# A nanobody against rice GSTU1, mutation by mutation

Our starting design is a nanobody resting against helices in the C-terminal domain of GSTU1, a probable glutathione S-transferase from Oryza sativa subsp. indica.

Here is the target: AAYARATARFWADYVDRKLYDCGSRLWRLKGEPQAAAGREMAEILRTLEAELGDREFFGGGGGGRLGFVDVALVPFTAWFYSYERCGGFSVEEVAPRLAAWARRCGRIDSVAKHLPSPEKVYDF

And here is the nanobody: QLQLVESGGGLVQAGGSMRLSCAASGSIINLAMGWHRQAPGKQRELVAAILDGFTLYDDSVKGRFTISRDNTKNTVYLQMNSLKVEDTAVYYCARLGASPDEEDYWGQGTQVTVSS

Structure prediction before any mutation:
Amino acid sequence: AAYARATARFWADYVDRKLYDCGSRLWRLKGEPQAAAGREMAEILRTLEAELGDREFFGGGGGGRLGFVDVALVPFTAWFYSYERCGGFSVEEVAPRLAAWARRCGRIDSVAKHLPSPEKVYDF
Amino acid sequence: QLQLVESGGGLVQAGGSMRLSCAASGSIINLAMGWHRQAPGKQRELVAAILDGFTLYDDSVKGRFTISRDNTKNTVYLQMNSLKVEDTAVYYCARLGASPDEEDYWGQGTQVTVSS
């Protein structure tokens, strides 16, 4: 209970601060600062992929089901296209298991209904 | 399975400093690592956590404790300054896995006792 809450708090903060801040810089900056943010984003995605490991989802105590980290991270999948275009990398190349995870999440009806198209996010 | 060994605890006077170490049996690169503590009669609580350069601290230790890591030594550190009697606890190092189903890699812990 306390351990699970602490773990959930850490990963939510990692996503909401580290990933979000890096993505913001990718969107707002140009030139070398933007390229640096792109390299940082690729490292963040590799880190999340390493934590995912061989699992279908990050999980919520039941294996194979959406968990707390999945719920926190899914909204950012709509931004993957934008990250690639701004940062000059491919999510599929740098974090293929995470890319597959994003596709699996997108096939869940409750998730799909609440995600904007990647192209809309990029043009925003 | 990653094994973790804590060391560095002991007796210290209030206001003093102490550095804890957590040696891992393998690479901790890309792993979220944390220090937890358990005072008598209390729940085990997260004190500090680190993943690469990203850190998180409990409010009760912010400004006084610093978590760090040395990837070449597979070691996580907790520098504790301005120690208070309330910091007295057994301190545990652990990986912070994203799934609550993962087994915890807890060591036996290291006792920190802060005397007035």

Numbering runs sequentially along each chain, with no antibody scheme. From CDR2, the binder's L51 and F54 lie against target F10 and Y14. From CDR3, L96 meets target F10, A98 sits against target W11, and R95 pairs with target E51.

Nothing here is measured in a lab: the structures are predicted, and each effect is judged from the computed interface. We compare each candidate with the incumbent, the best design so far.

## L to I at position 96

This CDR3 mutation is predicted to be harmless, with no real gain, so we keep the starting design. Isoleucine preserves the backbone hydrogen bond to target W11 and leans on T7 in place of F10, apparently an even trade.

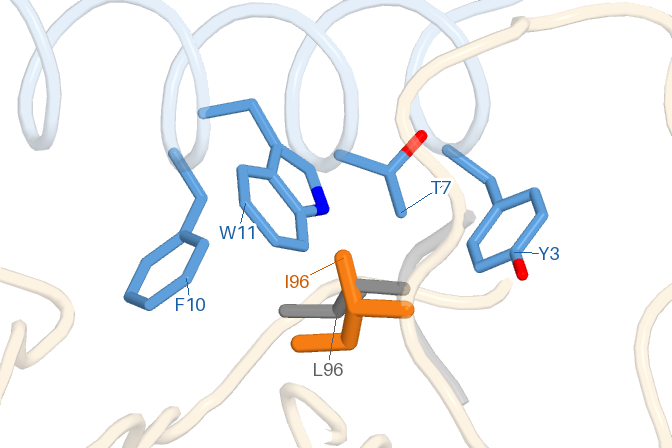
L to I at position 96, with the old side chain gray, the new one orange, and target Y3, T7, F10 and W11 blue. Only one of the repeated predictions is pictured each time, with dashes for its possible hydrogen bonds; only those that persist from model to model count as bonds in the text.

## F to K at position 54

Lysine here in CDR2 is predicted to be harmful. Phenylalanine spans target F10, D13, Y14, R17 and K18, whereas this candidate cannot be placed reliably. Losing the ring and bringing positive charge near two basic residues may both count against it.

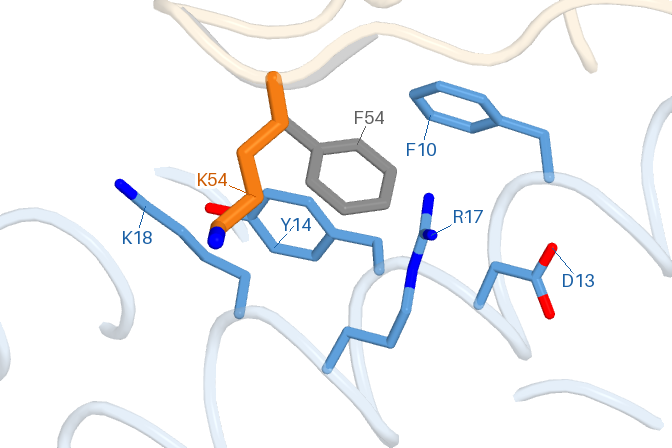
F to K at position 54, overlaid on the earlier pose, with target F10, Y14, R17 and K18.

## G to P at position 97

Proline in CDR3 is predicted to be very helpful, and this candidate becomes the incumbent. Like glycine, it only grazes target T7, W11 and E51. Its neighbours gain, though: binder L96 reaches target T7, and binder S99 engages target R55 and the F58 backbone. Proline restricts backbone motion, so it may hold the loop in a suitable shape.

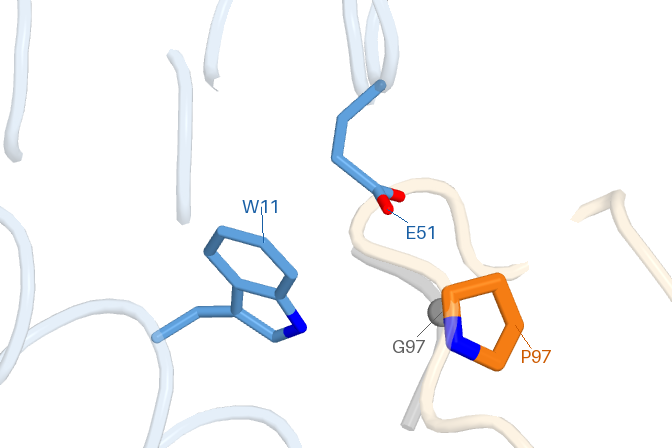
G to P at position 97, beside target W11 and E51.

## L to Y at position 96

Next door, tyrosine is predicted to be very harmful. It retains leucine's contacts with target T7, F10 and W11 and even adds Y3, while binder E102 stops packing against target R55. Those contacts hardly explain so large a drop, though the ring may be too bulky.

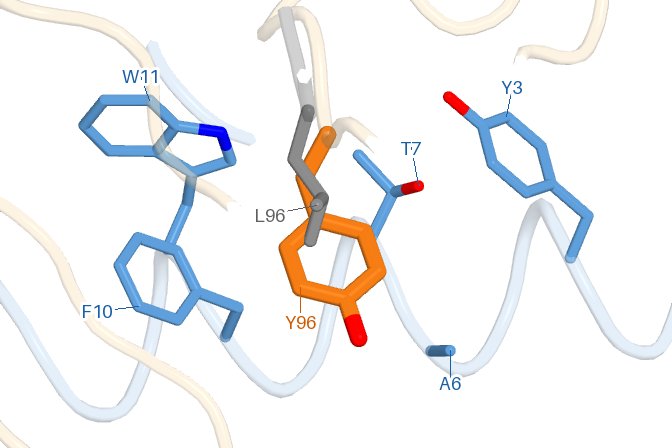
L to Y at position 96, among target Y3, T7, F10 and W11.

## L to D at positions 51 and 56

Together, these CDR2 mutations are predicted to be very harmful. Both leucines cover target F10, and the one at 51 also meets W11, Y14 and T47. With aspartates, no dependable pose emerges, probably because short, charged side chains suit this aromatic surface poorly.

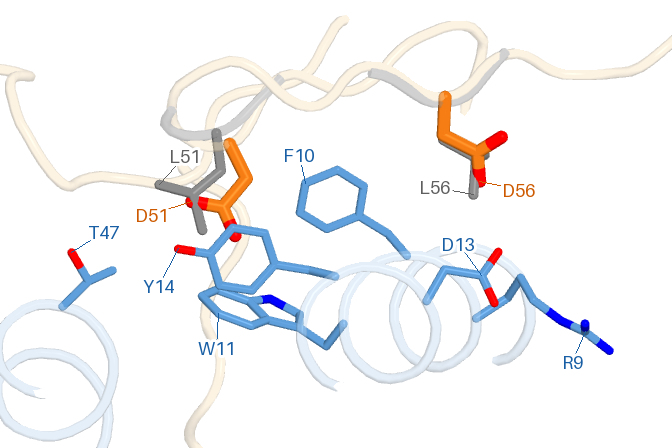
L to D at positions 51 and 56, overlaid on the earlier pose, with target F10, W11, Y14 and T47.

## L to E at position 51, L to I at position 96

We get a very harmful prediction for this pair. Glutamate hydrogen-bonds to target Y14 and T47 and forms a salt bridge with K18, but gives up leucine's packing on F10 and W11. Binder E102 also loses target R55. Isoleucine keeps the contacts at 96 and is tolerated in the starting design, so suspicion falls on glutamate: its polar bonds seem a poor substitute for hydrophobic cover.

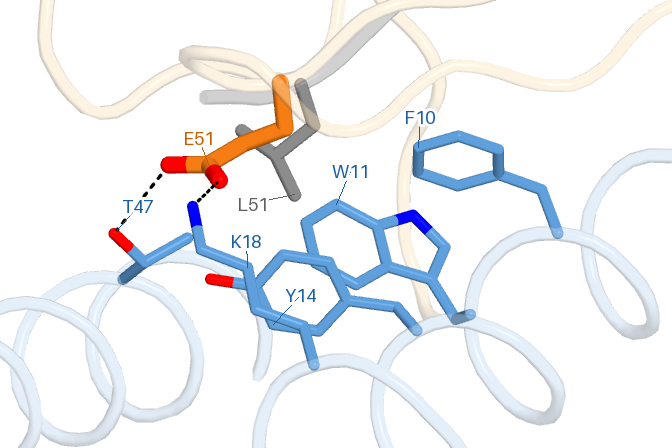
L to E at position 51, with target F10, W11, Y14, K18 and T47.

## D to Y at position 52, F to E at position 54

This candidate's mutations are predicted to be very harmful. They remove the aspartate that hydrogen-bonds to target Y14 and the ring that lies across F10 and Y14. The resulting pose is uncertain, and we cannot divide the blame.

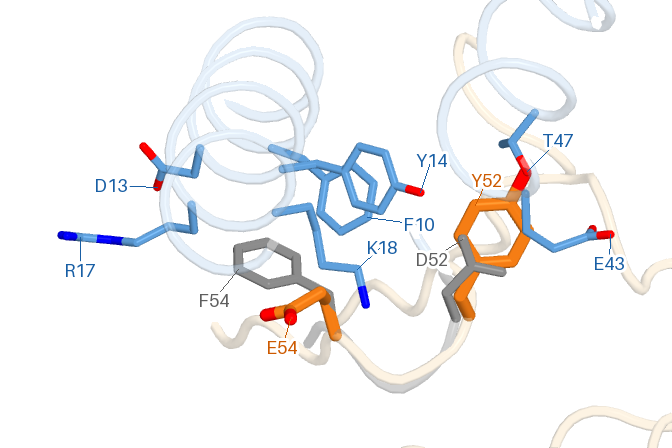
D to Y at position 52 and F to E at position 54, overlaid on the earlier pose, with target F10, D13, Y14 and T47.

## A to L at position 32

Enlarging this CDR1 residue is predicted to be harmful. Alanine fits against target F10 and W11, while leucine touches only F10. The nanobody shifts, and its L51 loses target Y14 and T47, which suggests there is little spare room at 32.

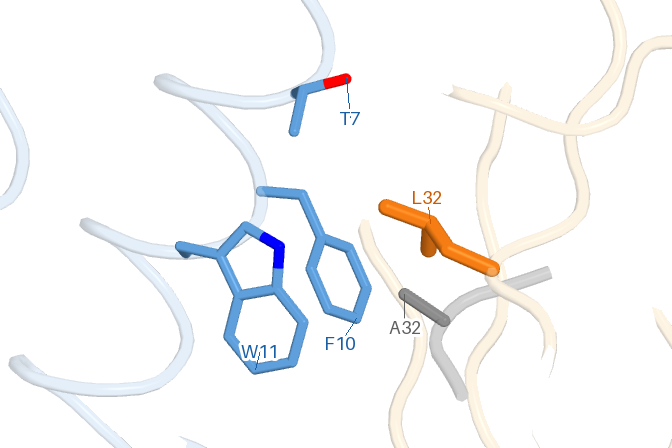
A to L at position 32, near target T7, F10 and W11.

## P to L at position 97

Replacing the proline is predicted to be very harmful. Leucine brushes the same target residues, T7, W11 and E51, while binder A98 loses target F58. Again, loop shape seems to matter more here than direct contact.

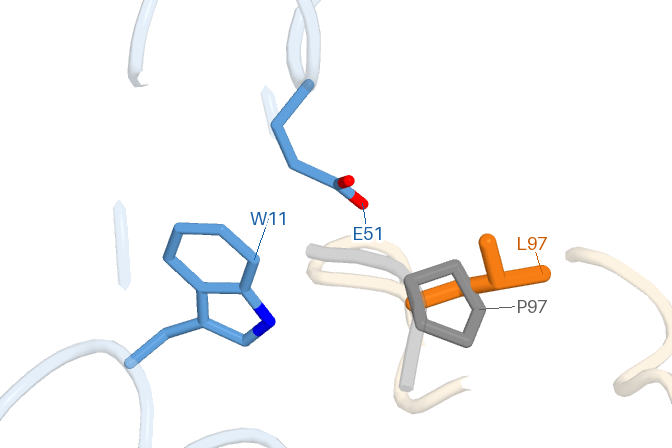
P to L at position 97, beside target W11 and E51.

## N to E at position 30

In CDR1, glutamate is predicted to be harmful. The incumbent's asparagine only skims target T47 and E51. Glutamate rests on target A50, and binder D52 gains a hydrogen bond to target T47, so the contacts leave this result unexplained.

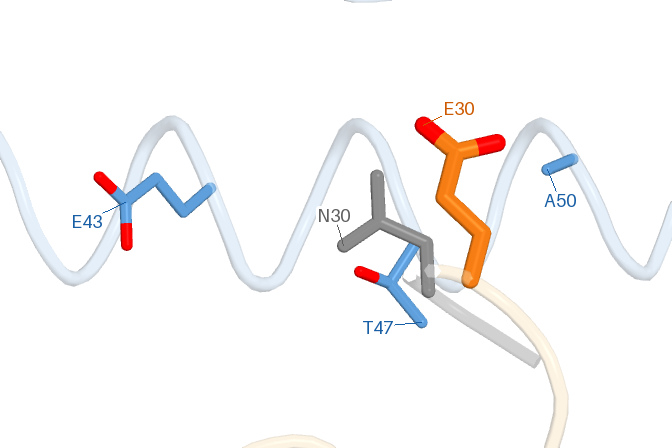
N to E at position 30, with target E43, T47 and A50.

## F to W at position 54, L to D at position 96

The prediction for this combination is very harmful. Both original residues lie against target F10, and the candidate has no trustworthy pose. Charge at a hydrophobic site could be responsible, as could the larger ring.

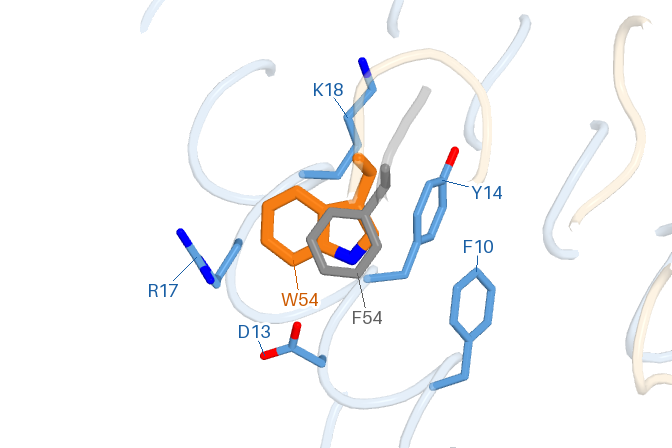
F to W at position 54, with target F10, D13, Y14, R17 and K18.

## L to Y at position 31, F to Y at position 54

These two tyrosines are predicted to be harmful. Binder position 31 has only glancing contact with target E51, before and after. At 54, the ring keeps its packing and adds a hydrogen bond to target D13. Nothing in those contacts accounts for the decline.

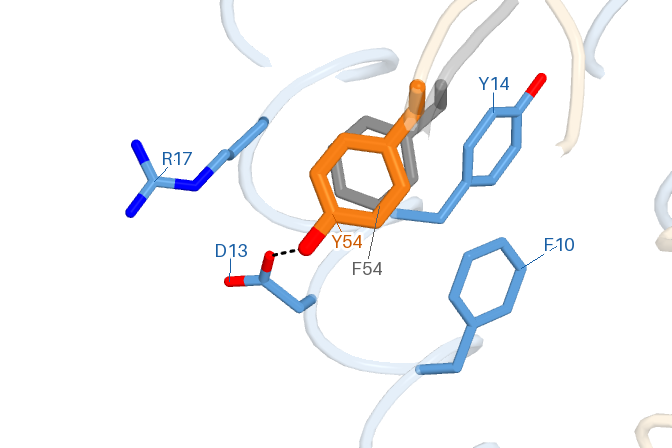
F to Y at position 54, against target F10, D13, Y14 and R17.

## F to V at position 54, L to Y at position 96

Made together, these mutations are predicted to be very harmful, and the nanobody's placement becomes unclear. Valine probably cannot span target F10 to R17 as phenylalanine does, but tyrosine at 96 fares badly even alone, so valine's share is unknown.

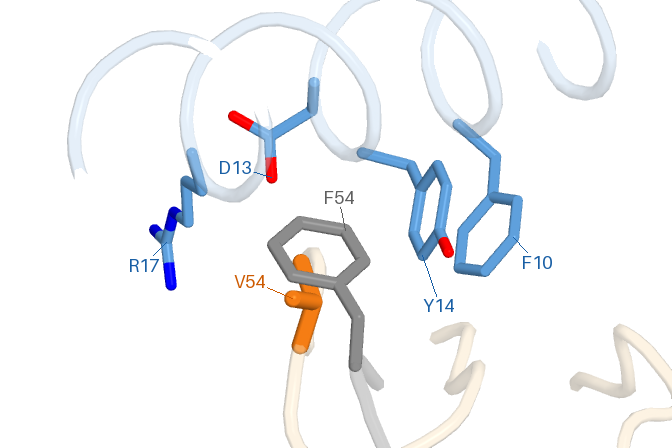
F to V at position 54, with target F10, D13, Y14 and R17.

## D to N at position 52, D to A at position 104

Removing these two negative charges is predicted to be helpful, and both mutations enter the incumbent. The hydrogen bond from 52 moves from target Y14 to T47. In CDR3, alanine settles against target Y3, where aspartate has no stable contact. Neutral side chains may suit these uncharged partners better, although neither mutation is tested alone.

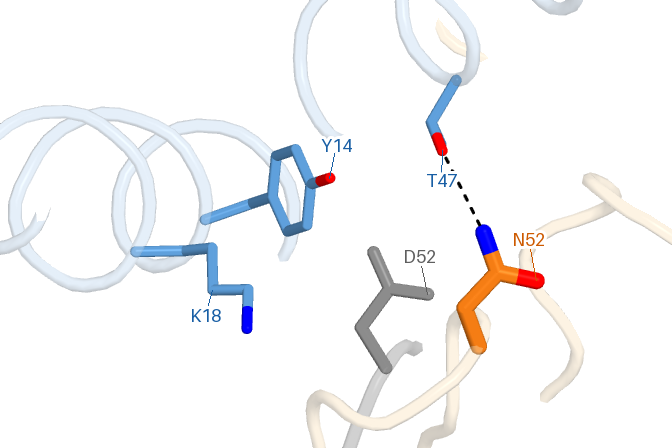
D to N at position 52, near target Y14, K18 and T47.

## F to Y at position 54, D to G at position 101

This pair is predicted to be harmless, ranking about level, and the incumbent stays. Tyrosine adds hydrogen bonds to target D13 and R17, while glycine gives up aspartate's bond to the backbone of target G61. The effects may cancel, or both may be small.

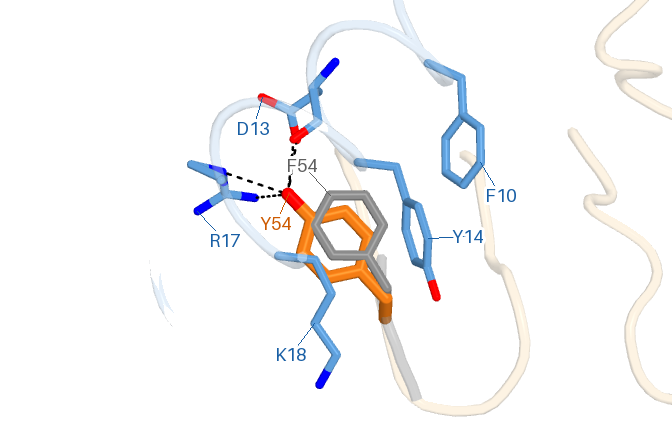
F to Y at position 54, among target F10, D13, Y14, R17 and K18.

## G to D at position 53, P to E at position 100

Adding these two negative charges is predicted to be helpful, so we carry both forward. Where glycine has no lasting contact, aspartate forms a salt bridge with target K18. Glutamate trades proline's contact with target G59 for packing against F68 and a hydrogen bond to its backbone. Each acid finds a partner, and either could explain the gain.

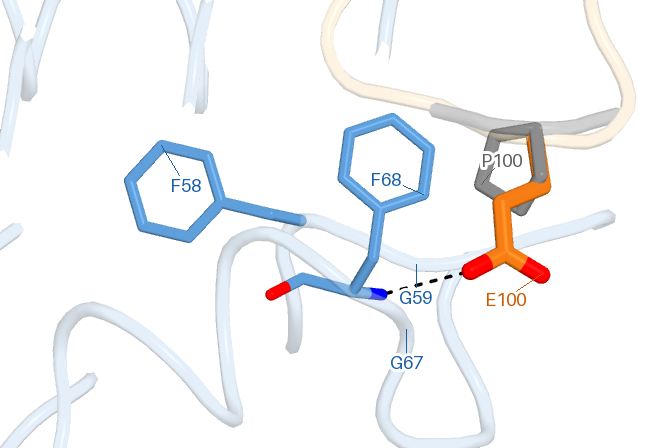
P to E at position 100, beside target F58, G59, G67 and F68.

## F to Y at position 54

On its own, tyrosine is predicted to be harmless but no improvement, so phenylalanine stays. The ring still covers target F10, Y14 and K18, exchanging packing on D13 and R17 for a hydrogen bond to D13. The shared aromatic ring seems to be what counts.

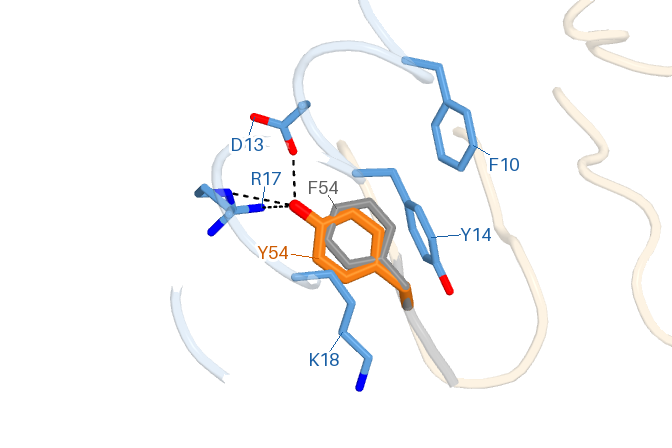
F to Y at position 54, with target F10, D13, Y14, R17 and K18.

## The resulting design and what this target wants

The best design overall combines G to P at position 97, D to N at position 52, D to A at position 104, G to D at position 53 and P to E at position 100. It ranks far above the start, with a confidently predicted interface.

Here is its sequence: QLQLVESGGGLVQAGGSMRLSCAASGSIINLAMGWHRQAPGKQRELVAAILNDFTLYDDSVKGRFTISRDNTKNTVYLQMNSLKVEDTAVYYCARLPASEDEEAYWGQGTQVTVSS

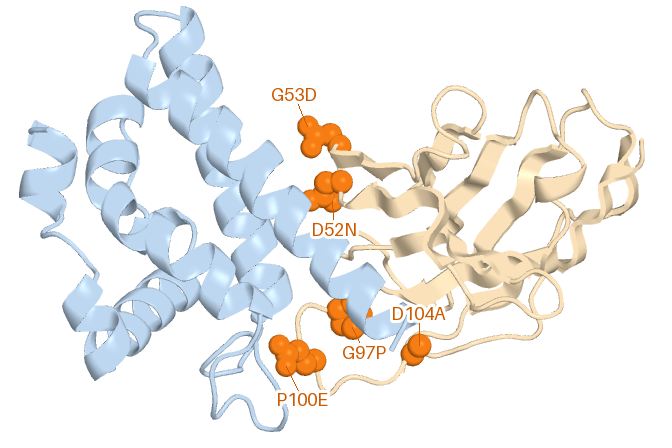
The whole final complex, with the target pale blue, the binder pale orange and side chains that differ from the start as orange spheres.

So what do the predictions favor? At the centre, they favor hydrophobic cover for target F10, W11 and Y14: leucine at binder position 51, phenylalanine or tyrosine at 54, leucine or isoleucine at 96, and a small alanine at 32. Proline at 97 gives the clearest single gain, probably by shaping CDR3.

Around that centre, they favor neutral N52 with A104, facing target T47 and Y3, and acidic D53 with E100, facing target K18 and the F68 backbone. The evidence supports those only as pairs.

They disfavor extra bulk at binder positions 32 and 96, glutamate at 30, losing the proline at 97, and charged side chains at 51 or 54, even when the charge brings new hydrogen bonds.